Designing a nanobody against a Pseudomonas exonuclease domain-containing protein

How can a binder bury nonpolar surface without stranding the charges around it? That is the problem on this Pseudomonas exonuclease domain-containing protein, where a largely helical site, edged by strand and loops, mixes small hydrophobic side chains with acidic and basic ones. All structures and outcomes here are computed predictions, not assay measurements.

Target sequence: MSKNRIIIDLEATCDDKRQLPVEEMEIIEIGACLVNENFEVLDEFQTLIRPQVHPKLDPFCTQLTHITQEMVDGAPCYDQAIAAFDAWVEKCDVQEWCSWGDYDRKQFERNAALLNREKPLVLSLIHTNIKQLYGQVVGVKRAPGVNKALGYEGLSFEGTLHRGLDDAKNIARLGKVAFGLTQSAWKNRPAIQIKSPSP

Starting nanobody: QVQLVESGGGLVQAGGSLRLSCAASGSTSSDIVMGWYRQAPGKQRDFLAVILSSGRTKYADSVKGRFTISRDNAKNTAYLQMNSLKVEDTAVYYCAAFIYQGGFQDYWGQGTQVTVSS

Computed backbone of the complex, before any changes:
Amino acid sequence: MSKNRIIIDLEATCDDKRQLPVEEMEIIEIGACLVNENFEVLDEFQTLIRPQVHPKLDPFCTQLTHITQEMVDGAPCYDQAIAAFDAWVEKCDVQEWCSWGDYDRKQFERNAALLNREKPLVLSLIHTNIKQLYGQVVGVKRAPGVNKALGYEGLSFEGTLHRGLDDAKNIARLGKVAFGLTQSAWKNRPAIQIKSPSP
Amino acid sequence: QVQLVESGGGLVQAGGSLRLSCAASGSTSSDIVMGWYRQAPGKQRDFLAVILSSGRTKYADSVKGRFTISRDNAKNTAYLQMNSLKVEDTAVYYCAAFIYQGGFQDYWGQGTQVTVSS
């Protein structure tokens, strides 16, 4: 039984006028990495997904995610993408997956329900909210977003233009602090936070 | 490169059965995920079933209980057993395969016609 974990970050369709119901949002990118118990990356998975119910992206969504209409038009459909992801998850042979917050778990559930599909394999595994764990370890009311947390730890965001996978790998770097493998560099900050944005 | 060839389509009476085969060739591996889709005239391509190299399967609700996907990893071949066929099952049936090895790659067959007569 490996002590490895999968870290996941999702991107989904969205708009800035709250006219797209949350239950109709569709995953358009899965970024994931396999990490060992020291949060060192062992393997990676990334795919875009073509949205089906609302196939035309809102311009706000593209502005926020940097995922263009052309990119999703060339992407695998949901069923192909989830099957490939499930095959990769099986190959990873893990008991646990992690995300920054609860949004990604809920988005998996909502998307499966929207398309009337079986849930992805990861939803049968133990889920760990690294954002919550990080906040507990550093002793703050609300954990910040990934970029702010990296900054407090004296780190800068690492990566290319791959958003979901790069986010997952940067979450891994914060996993070391969240799981007590390294001490937080955020020693001189007040514990009280102005509201943290969610992804 | 993976090439997919479907076979086993044809004309069948409603209530009958048919077994489709999809042979994969080229740069195949046991990690390949295989599946079946169909497209009726004037409609979008519909998902039917997928099977992972582990043997794990997933089905569309519309065919669950009537269709069974299976695979023979030694032959790089997937099968779709279709029972209790209905006229609305009439379509071109496509095999699909995809692999994730540092990037997503998908492959599609040319399709095989299935016609269900009343």

Numbering runs sequentially along each chain, not by an antibody scheme. Every replacement is in the nanobody, and each mutant is compared with the parent, the best design so far.

1. Q: How is predicted binding affected by p.Leu52Val? A: Very negatively. In the parent, CDR2's Leu52 rests against target Asp86 and Ala87; the mutant has no reliable placement. Valine may be too short to reach this helix.

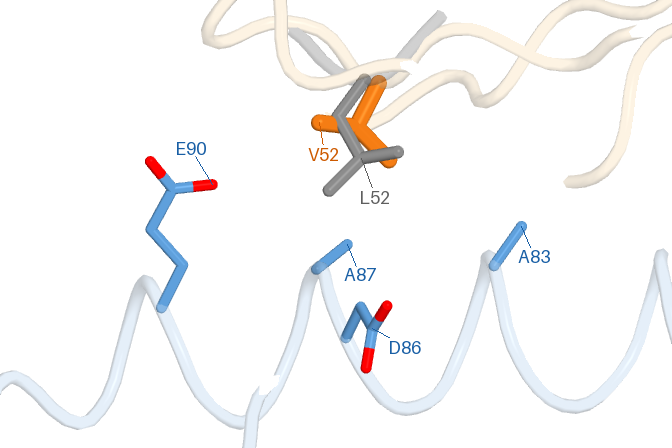
p.Leu52Val near target Asp86 and Ala87, with the old side chain gray, the new one orange and target residues blue. Here and below, any dashes link polar atoms that lie close in one sampled model; the text follows the consensus of the predictions, so the two can differ.

2. Q: Describe the change in predicted affinity resulting from p.Tyr100Phe/p.Asp106Tyr. A: It falls sharply. In CDR3, Tyr100 lies against target Phe45 and hydrogen-bonds to the Gln46 backbone, while Asp106 grazes target Gln80. The mutant's binding mode is uncertain, and neither replacement can be blamed alone.

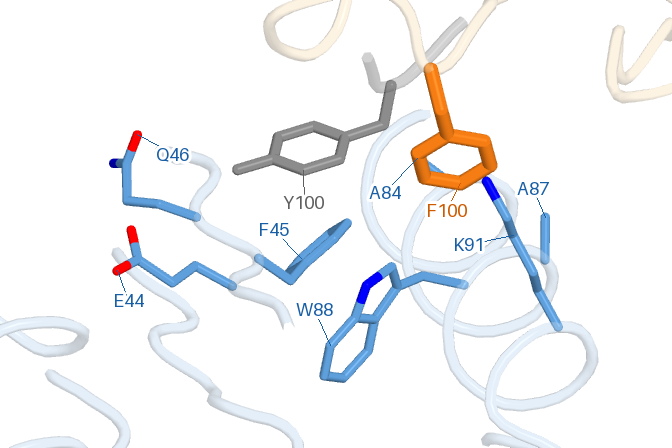
p.Tyr100Phe near target Phe45 and Gln46.

3. Q: With p.Ser54Thr/p.Tyr100Phe, would you expect a stronger or weaker binder? A: Weaker, by prediction. CDR2's Ser54 hydrogen-bonds to target Glu90. Threonine adds a methyl beside that hydroxyl, while phenylalanine removes Tyr100's hydroxyl. Either might matter, but no dependable structure emerges.

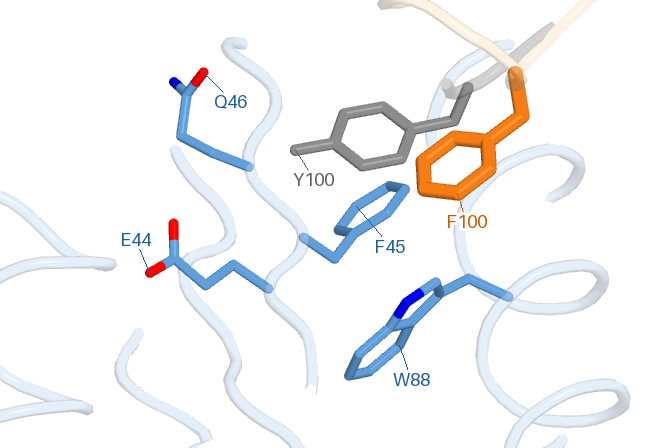
p.Tyr100Phe beside target Glu44, Phe45, Gln46 and Trp88.

4. Q: What does p.Tyr100Arg do to predicted binding? A: It harms it greatly, leaving the docking unresolved. A flexible, charged side chain probably suits the surface at target Phe45 less well than tyrosine's ring does.

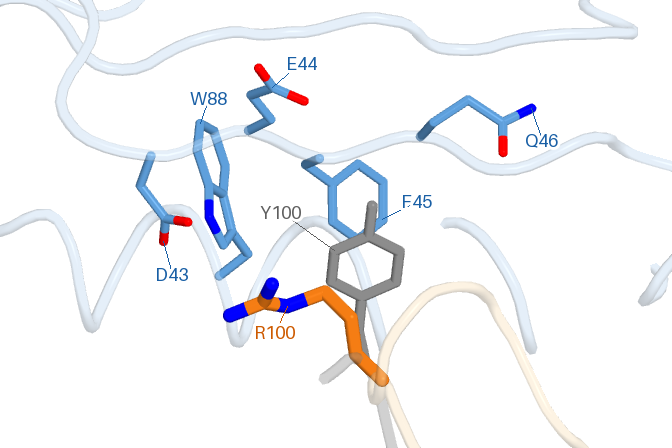
p.Tyr100Arg near target Asp43, Glu44 and Phe45.

5. Q: How does predicted affinity change with p.Tyr100Leu/p.Phe104Leu? A: It falls. CDR3 gives up both the ring against target Phe45 and the ring covering target Pro76, Gln80 and Ala84. Whether the leucines can fill in is unclear, since the complex cannot be modelled reliably.

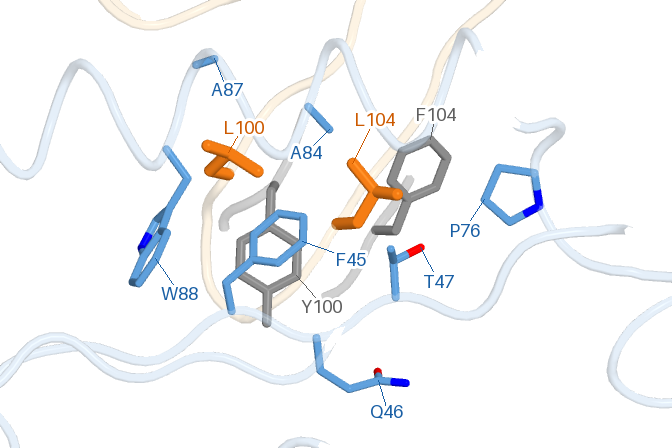
p.Tyr100Leu/p.Phe104Leu near target Phe45, Pro76 and Ala84.

6. Q: Would p.Lys58Asn/p.Tyr100Ile give a stronger or weaker predicted binder? A: Much stronger, and this becomes the parent. Ile100 loses the backbone hydrogen bond but touches target Thr47 and Ala84 as well as Phe45, while binder Phe104 leaves Ala84. In CDR2, Asn58 rests on target Glu118, abandoning lysine's salt bridge to target Asp86. Binder Arg56 takes over that bridge and now merely leans on its former partner, target Glu90. Better nonpolar packing is a plausible cause, though this mutant cannot separate the replacements.

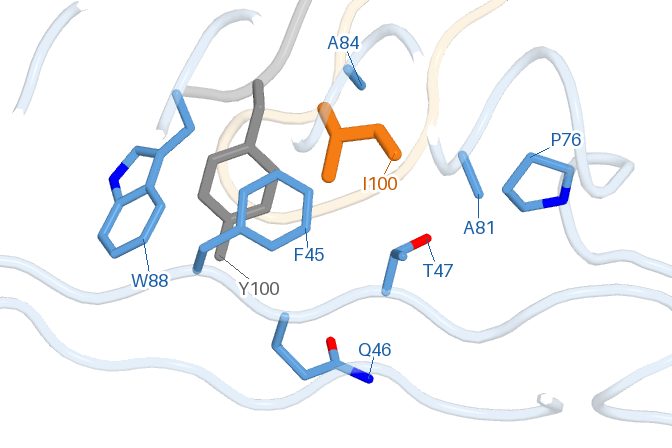
p.Tyr100Ile near target Phe45, Thr47 and Ala84.

7. Q: How is modelled binding affected by p.Val33Tyr/p.Asp106Leu? A: Very negatively, with no trustworthy docking. CDR1's Val33 sits against target Ala83, where tyrosine may be too bulky. Asp106 only brushes target Gln80, but its loss could also contribute.

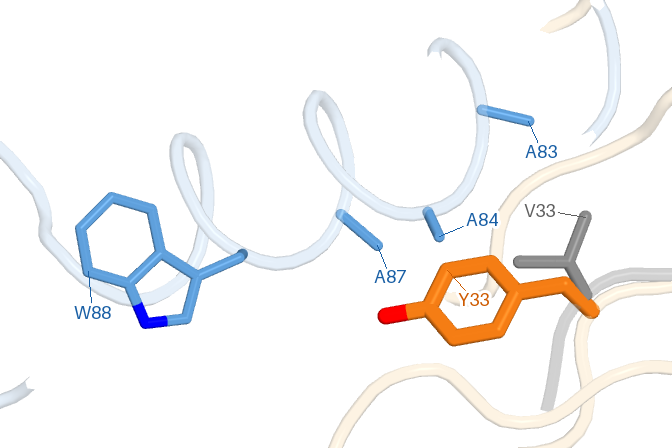
p.Val33Tyr, laid onto the parent's pose, near target Ala83, Ala84 and Ala87.

8. Q: Describe the effect of p.Asp31Val/p.Tyr59Trp on predicted affinity. A: It drops steeply, and the mutant's placement is doubtful. In this parent, CDR1's Asp31 touches target Lys91 and forms a salt bridge that valine cannot make. CDR2's Tyr59 hardly meets target Glu118, so the lost charge is the more obvious suspect.

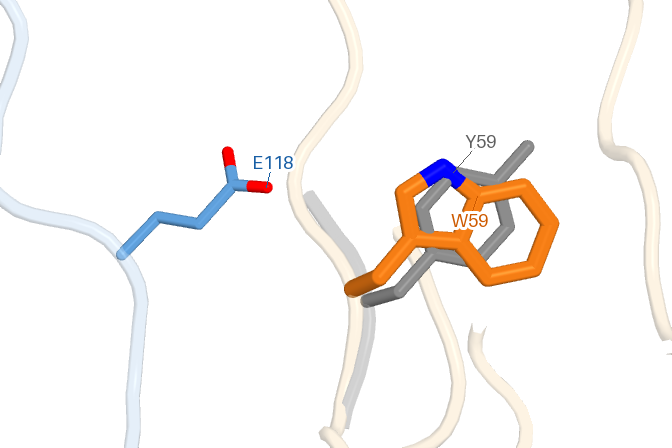
p.Tyr59Trp near target Glu118.

9. Q: Is p.Asp31Tyr/p.Asp106Thr predicted to bind more strongly or more weakly? A: Far more weakly. The charge facing target Lys91 is again removed, along with the one near target Gln80. Without a settled structure, their shares of the loss are unknown.

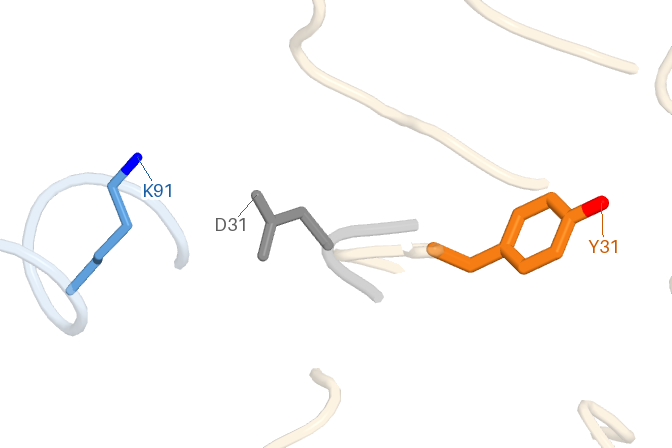
p.Asp31Tyr near target Lys91.

10. Q: How does predicted binding respond to p.Ser54Gly? A: Very badly, and no clear binding mode remains. Glycine has no hydroxyl to offer target Glu90 and may also loosen CDR2.

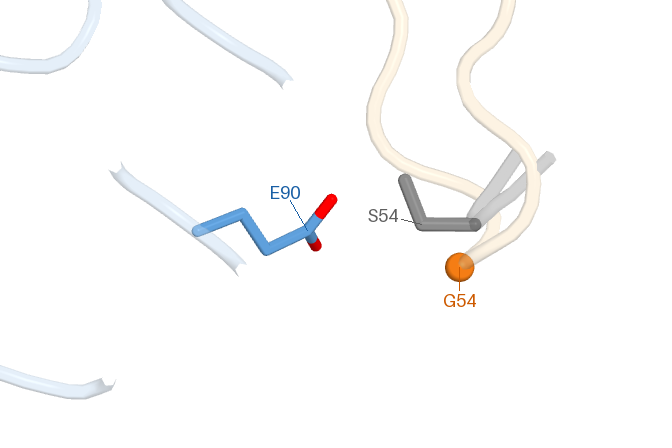
p.Ser54Gly near target Glu90.

11. Q: What happens to predicted affinity with p.Ser54Ala/p.Phe104Leu? A: It falls sharply. Alanine cannot keep serine's hydrogen bond to target Glu90, and leucine offers less flat surface to target Pro76 and Gln80. The docking is uncertain, and either change could be responsible.

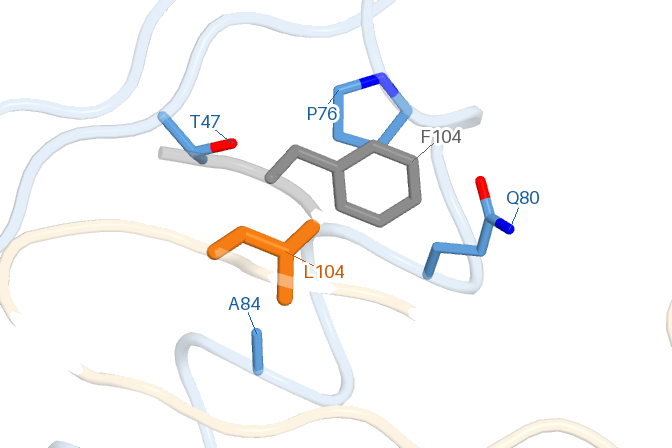
p.Phe104Leu near target Pro76 and Gln80.

12. Q: Would you expect p.Asp31Asn/p.Phe104Ala to strengthen or weaken binding? A: It is predicted to weaken it greatly, with no convincing complex. Asparagine keeps aspartate's shape but not its charge opposite target Lys91, and alanine presumably leaves target Pro76 and Gln80 uncovered.

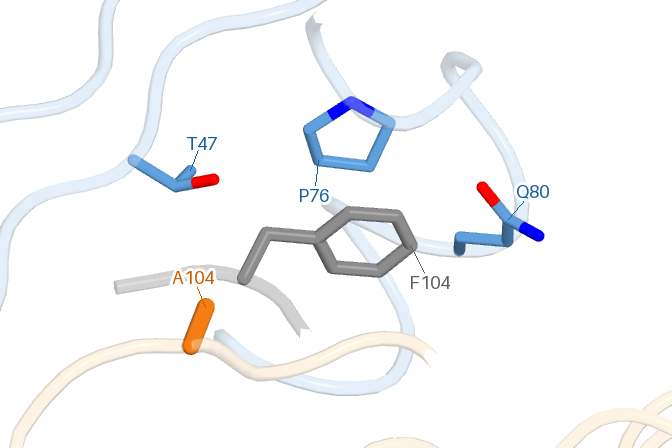
p.Phe104Ala near target Thr47, Pro76 and Gln80.

13. Q: How is computed binding affected by p.Ser54Asn? A: Very negatively, and the nanobody's position becomes uncertain. Asparagine can donate hydrogen bonds, so polarity alone seems insufficient. The contact with target Glu90 probably depends on serine's size and geometry.

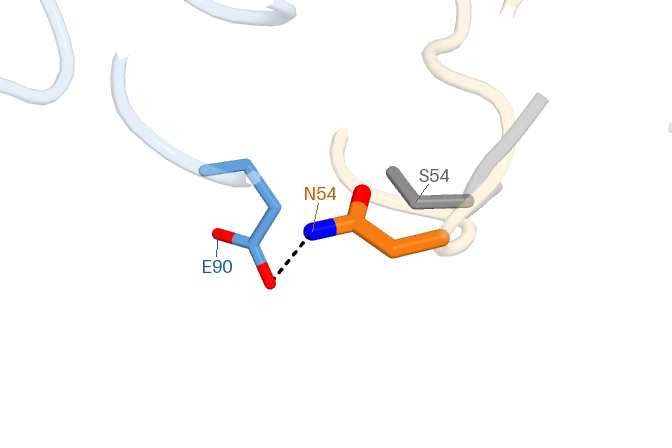
p.Ser54Asn near target Glu90.

14. Q: Describe the change in predicted affinity from p.Asn58Arg. A: It rises, and the mutant becomes the parent. Where Asn58 only rested on target Glu118, arginine lies along target Ile82 and Ala83, forms a salt bridge with Asp86 and hydrogen-bonds to the Glu118 backbone. Binder Arg56 switches its bridge from Asp86 back to Glu90. Giving each of these acids its own positive partner probably helps.

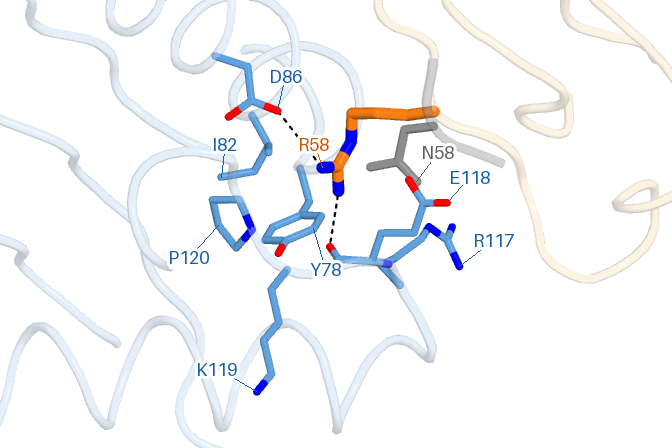
p.Asn58Arg near target Ile82, Asp86 and Glu118.

15. Q: With p.Asp31Thr/p.Leu52Phe, is the predicted binder stronger or weaker? A: Much weaker, and it cannot be placed with confidence. Threonine forfeits the salt bridge to target Lys91, while phenylalanine may crowd target Asp86 and Ala87, where leucine fits. The two effects are not separated.

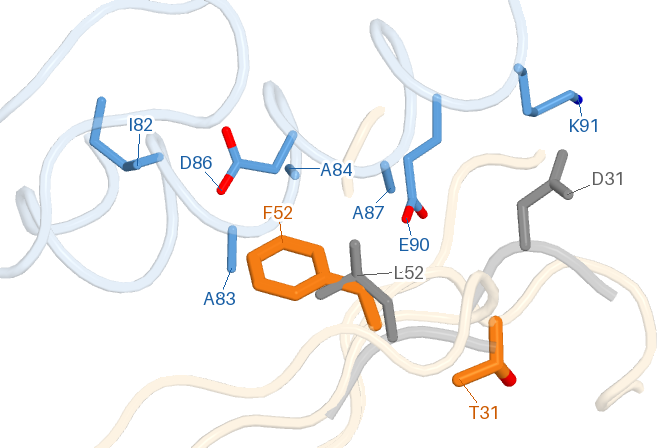
p.Asp31Thr/p.Leu52Phe, laid onto the parent's pose, near target Asp86, Ala87 and Lys91.

16. Q: How does p.Ile100Tyr affect predicted binding? A: Very negatively. Tyrosine touches target Phe45 and Gln46 and regains the backbone hydrogen bond, but gives up isoleucine's contacts with Thr47 and Ala84. Binder Leu52 also reaches target Ala83. This single replacement suggests that compact packing at position 100 is worth more than the hydrogen bond.

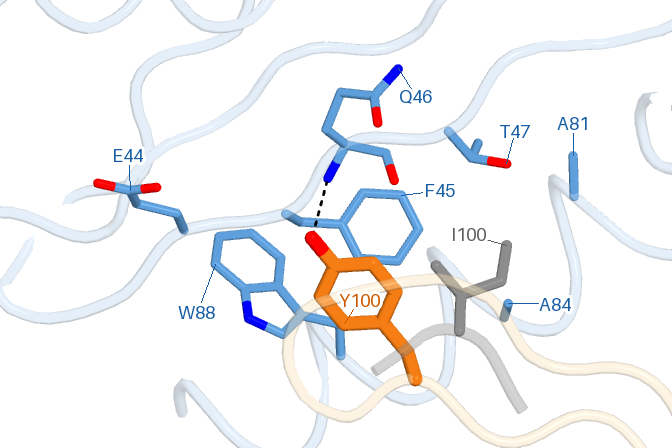
p.Ile100Tyr near target Phe45, Gln46, Thr47 and Ala84.

17. Q: How does predicted affinity respond to p.Val33Ile/p.Ser53Ala? A: It rises, and both replacements are carried forward. Val33 only skims target Ala83 in this parent, whereas isoleucine settles onto Ala83 and Ala84. CDR2's position 53 has no lasting target contact either way. Binder Leu52 gains target Ala83, and binder Asp31 packs less against target Lys91 but keeps its salt bridge. Isoleucine's extra carbon plausibly fills a gap, though Ala53 could help indirectly.

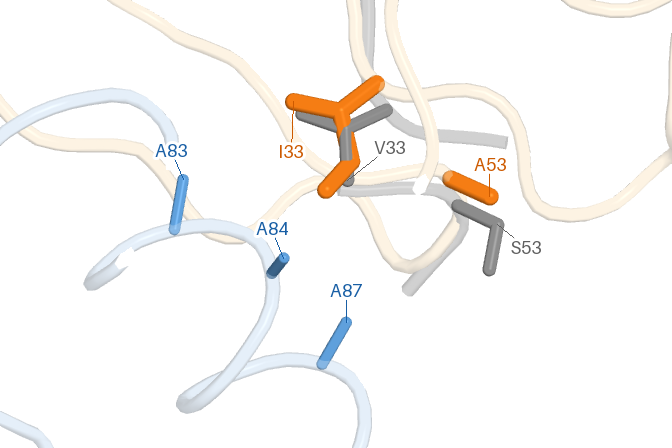
p.Val33Ile/p.Ser53Ala near target Ala83, Ala84 and Ala87.

18. Q: Would p.Tyr59Arg/p.Phe104Ser yield a stronger or weaker predicted binder? A: Much weaker, with no dependable binding mode. Tyr59 makes only glancing contact with target Glu118, whereas Phe104 covers target Pro76 and Gln80. Losing that cover is a likely cause, but the arginine is not ruled out.

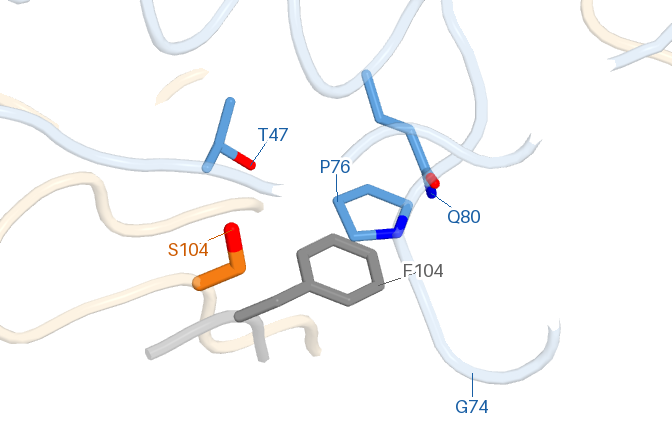
p.Phe104Ser near target Pro76 and Gln80.

The best design is mutant 17, which differs from the start by p.Val33Ile/p.Ser53Ala/p.Lys58Arg/p.Tyr100Ile. It is predicted to bind far better than the starting nanobody, and its interface is modelled with confidence.

Final nanobody: QVQLVESGGGLVQAGGSLRLSCAASGSTSSDIIMGWYRQAPGKQRDFLAVILASGRTRYADSVKGRFTISRDNAKNTAYLQMNSLKVEDTAVYYCAAFIIQGGFQDYWGQGTQVTVSS

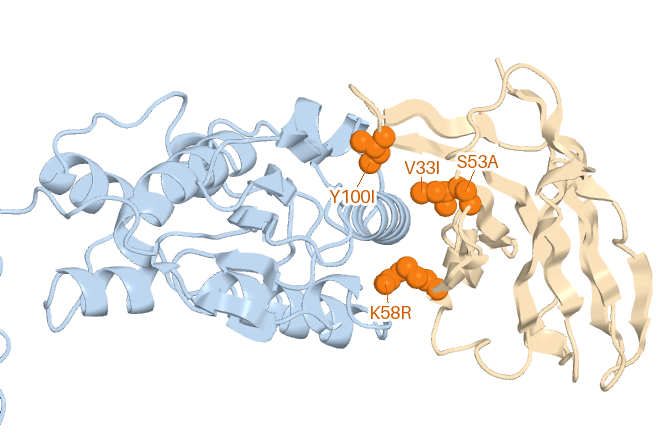
The whole final complex, with the target pale blue, the binder pale orange and side chains that differ from the start as orange spheres.

What does this target want? The predictions favor close-fitting nonpolar side chains over its helical alanines: binder Ile33, Val50, Leu52 and Phe98 gather around target Ala83, and Ile100 spans target Thr47 and Ala84. They also favor keeping binder Phe104 over target Pro76 and Gln80, although it was only ever replaced alongside another residue.

Around that core, the predictions favor matched polar partners: binder Arg58 for target Asp86 and the backbone of Glu118 and Lys119, binder Ser54 and Arg56 for target Glu90, and binder Asp31 for target Lys91. The framework adds Phe47 against target Asp79 and Arg117, and Lys64 paired with target Glu118, neither tested by replacement.

The clearest things to avoid, on these predictions, are valine at binder position 52, glycine or asparagine at 54, and tyrosine or arginine at 100. Evidence from paired replacements also argues, less firmly, against large rings at 33 or 52, removing the charge at 31 or 106, and shrinking 104.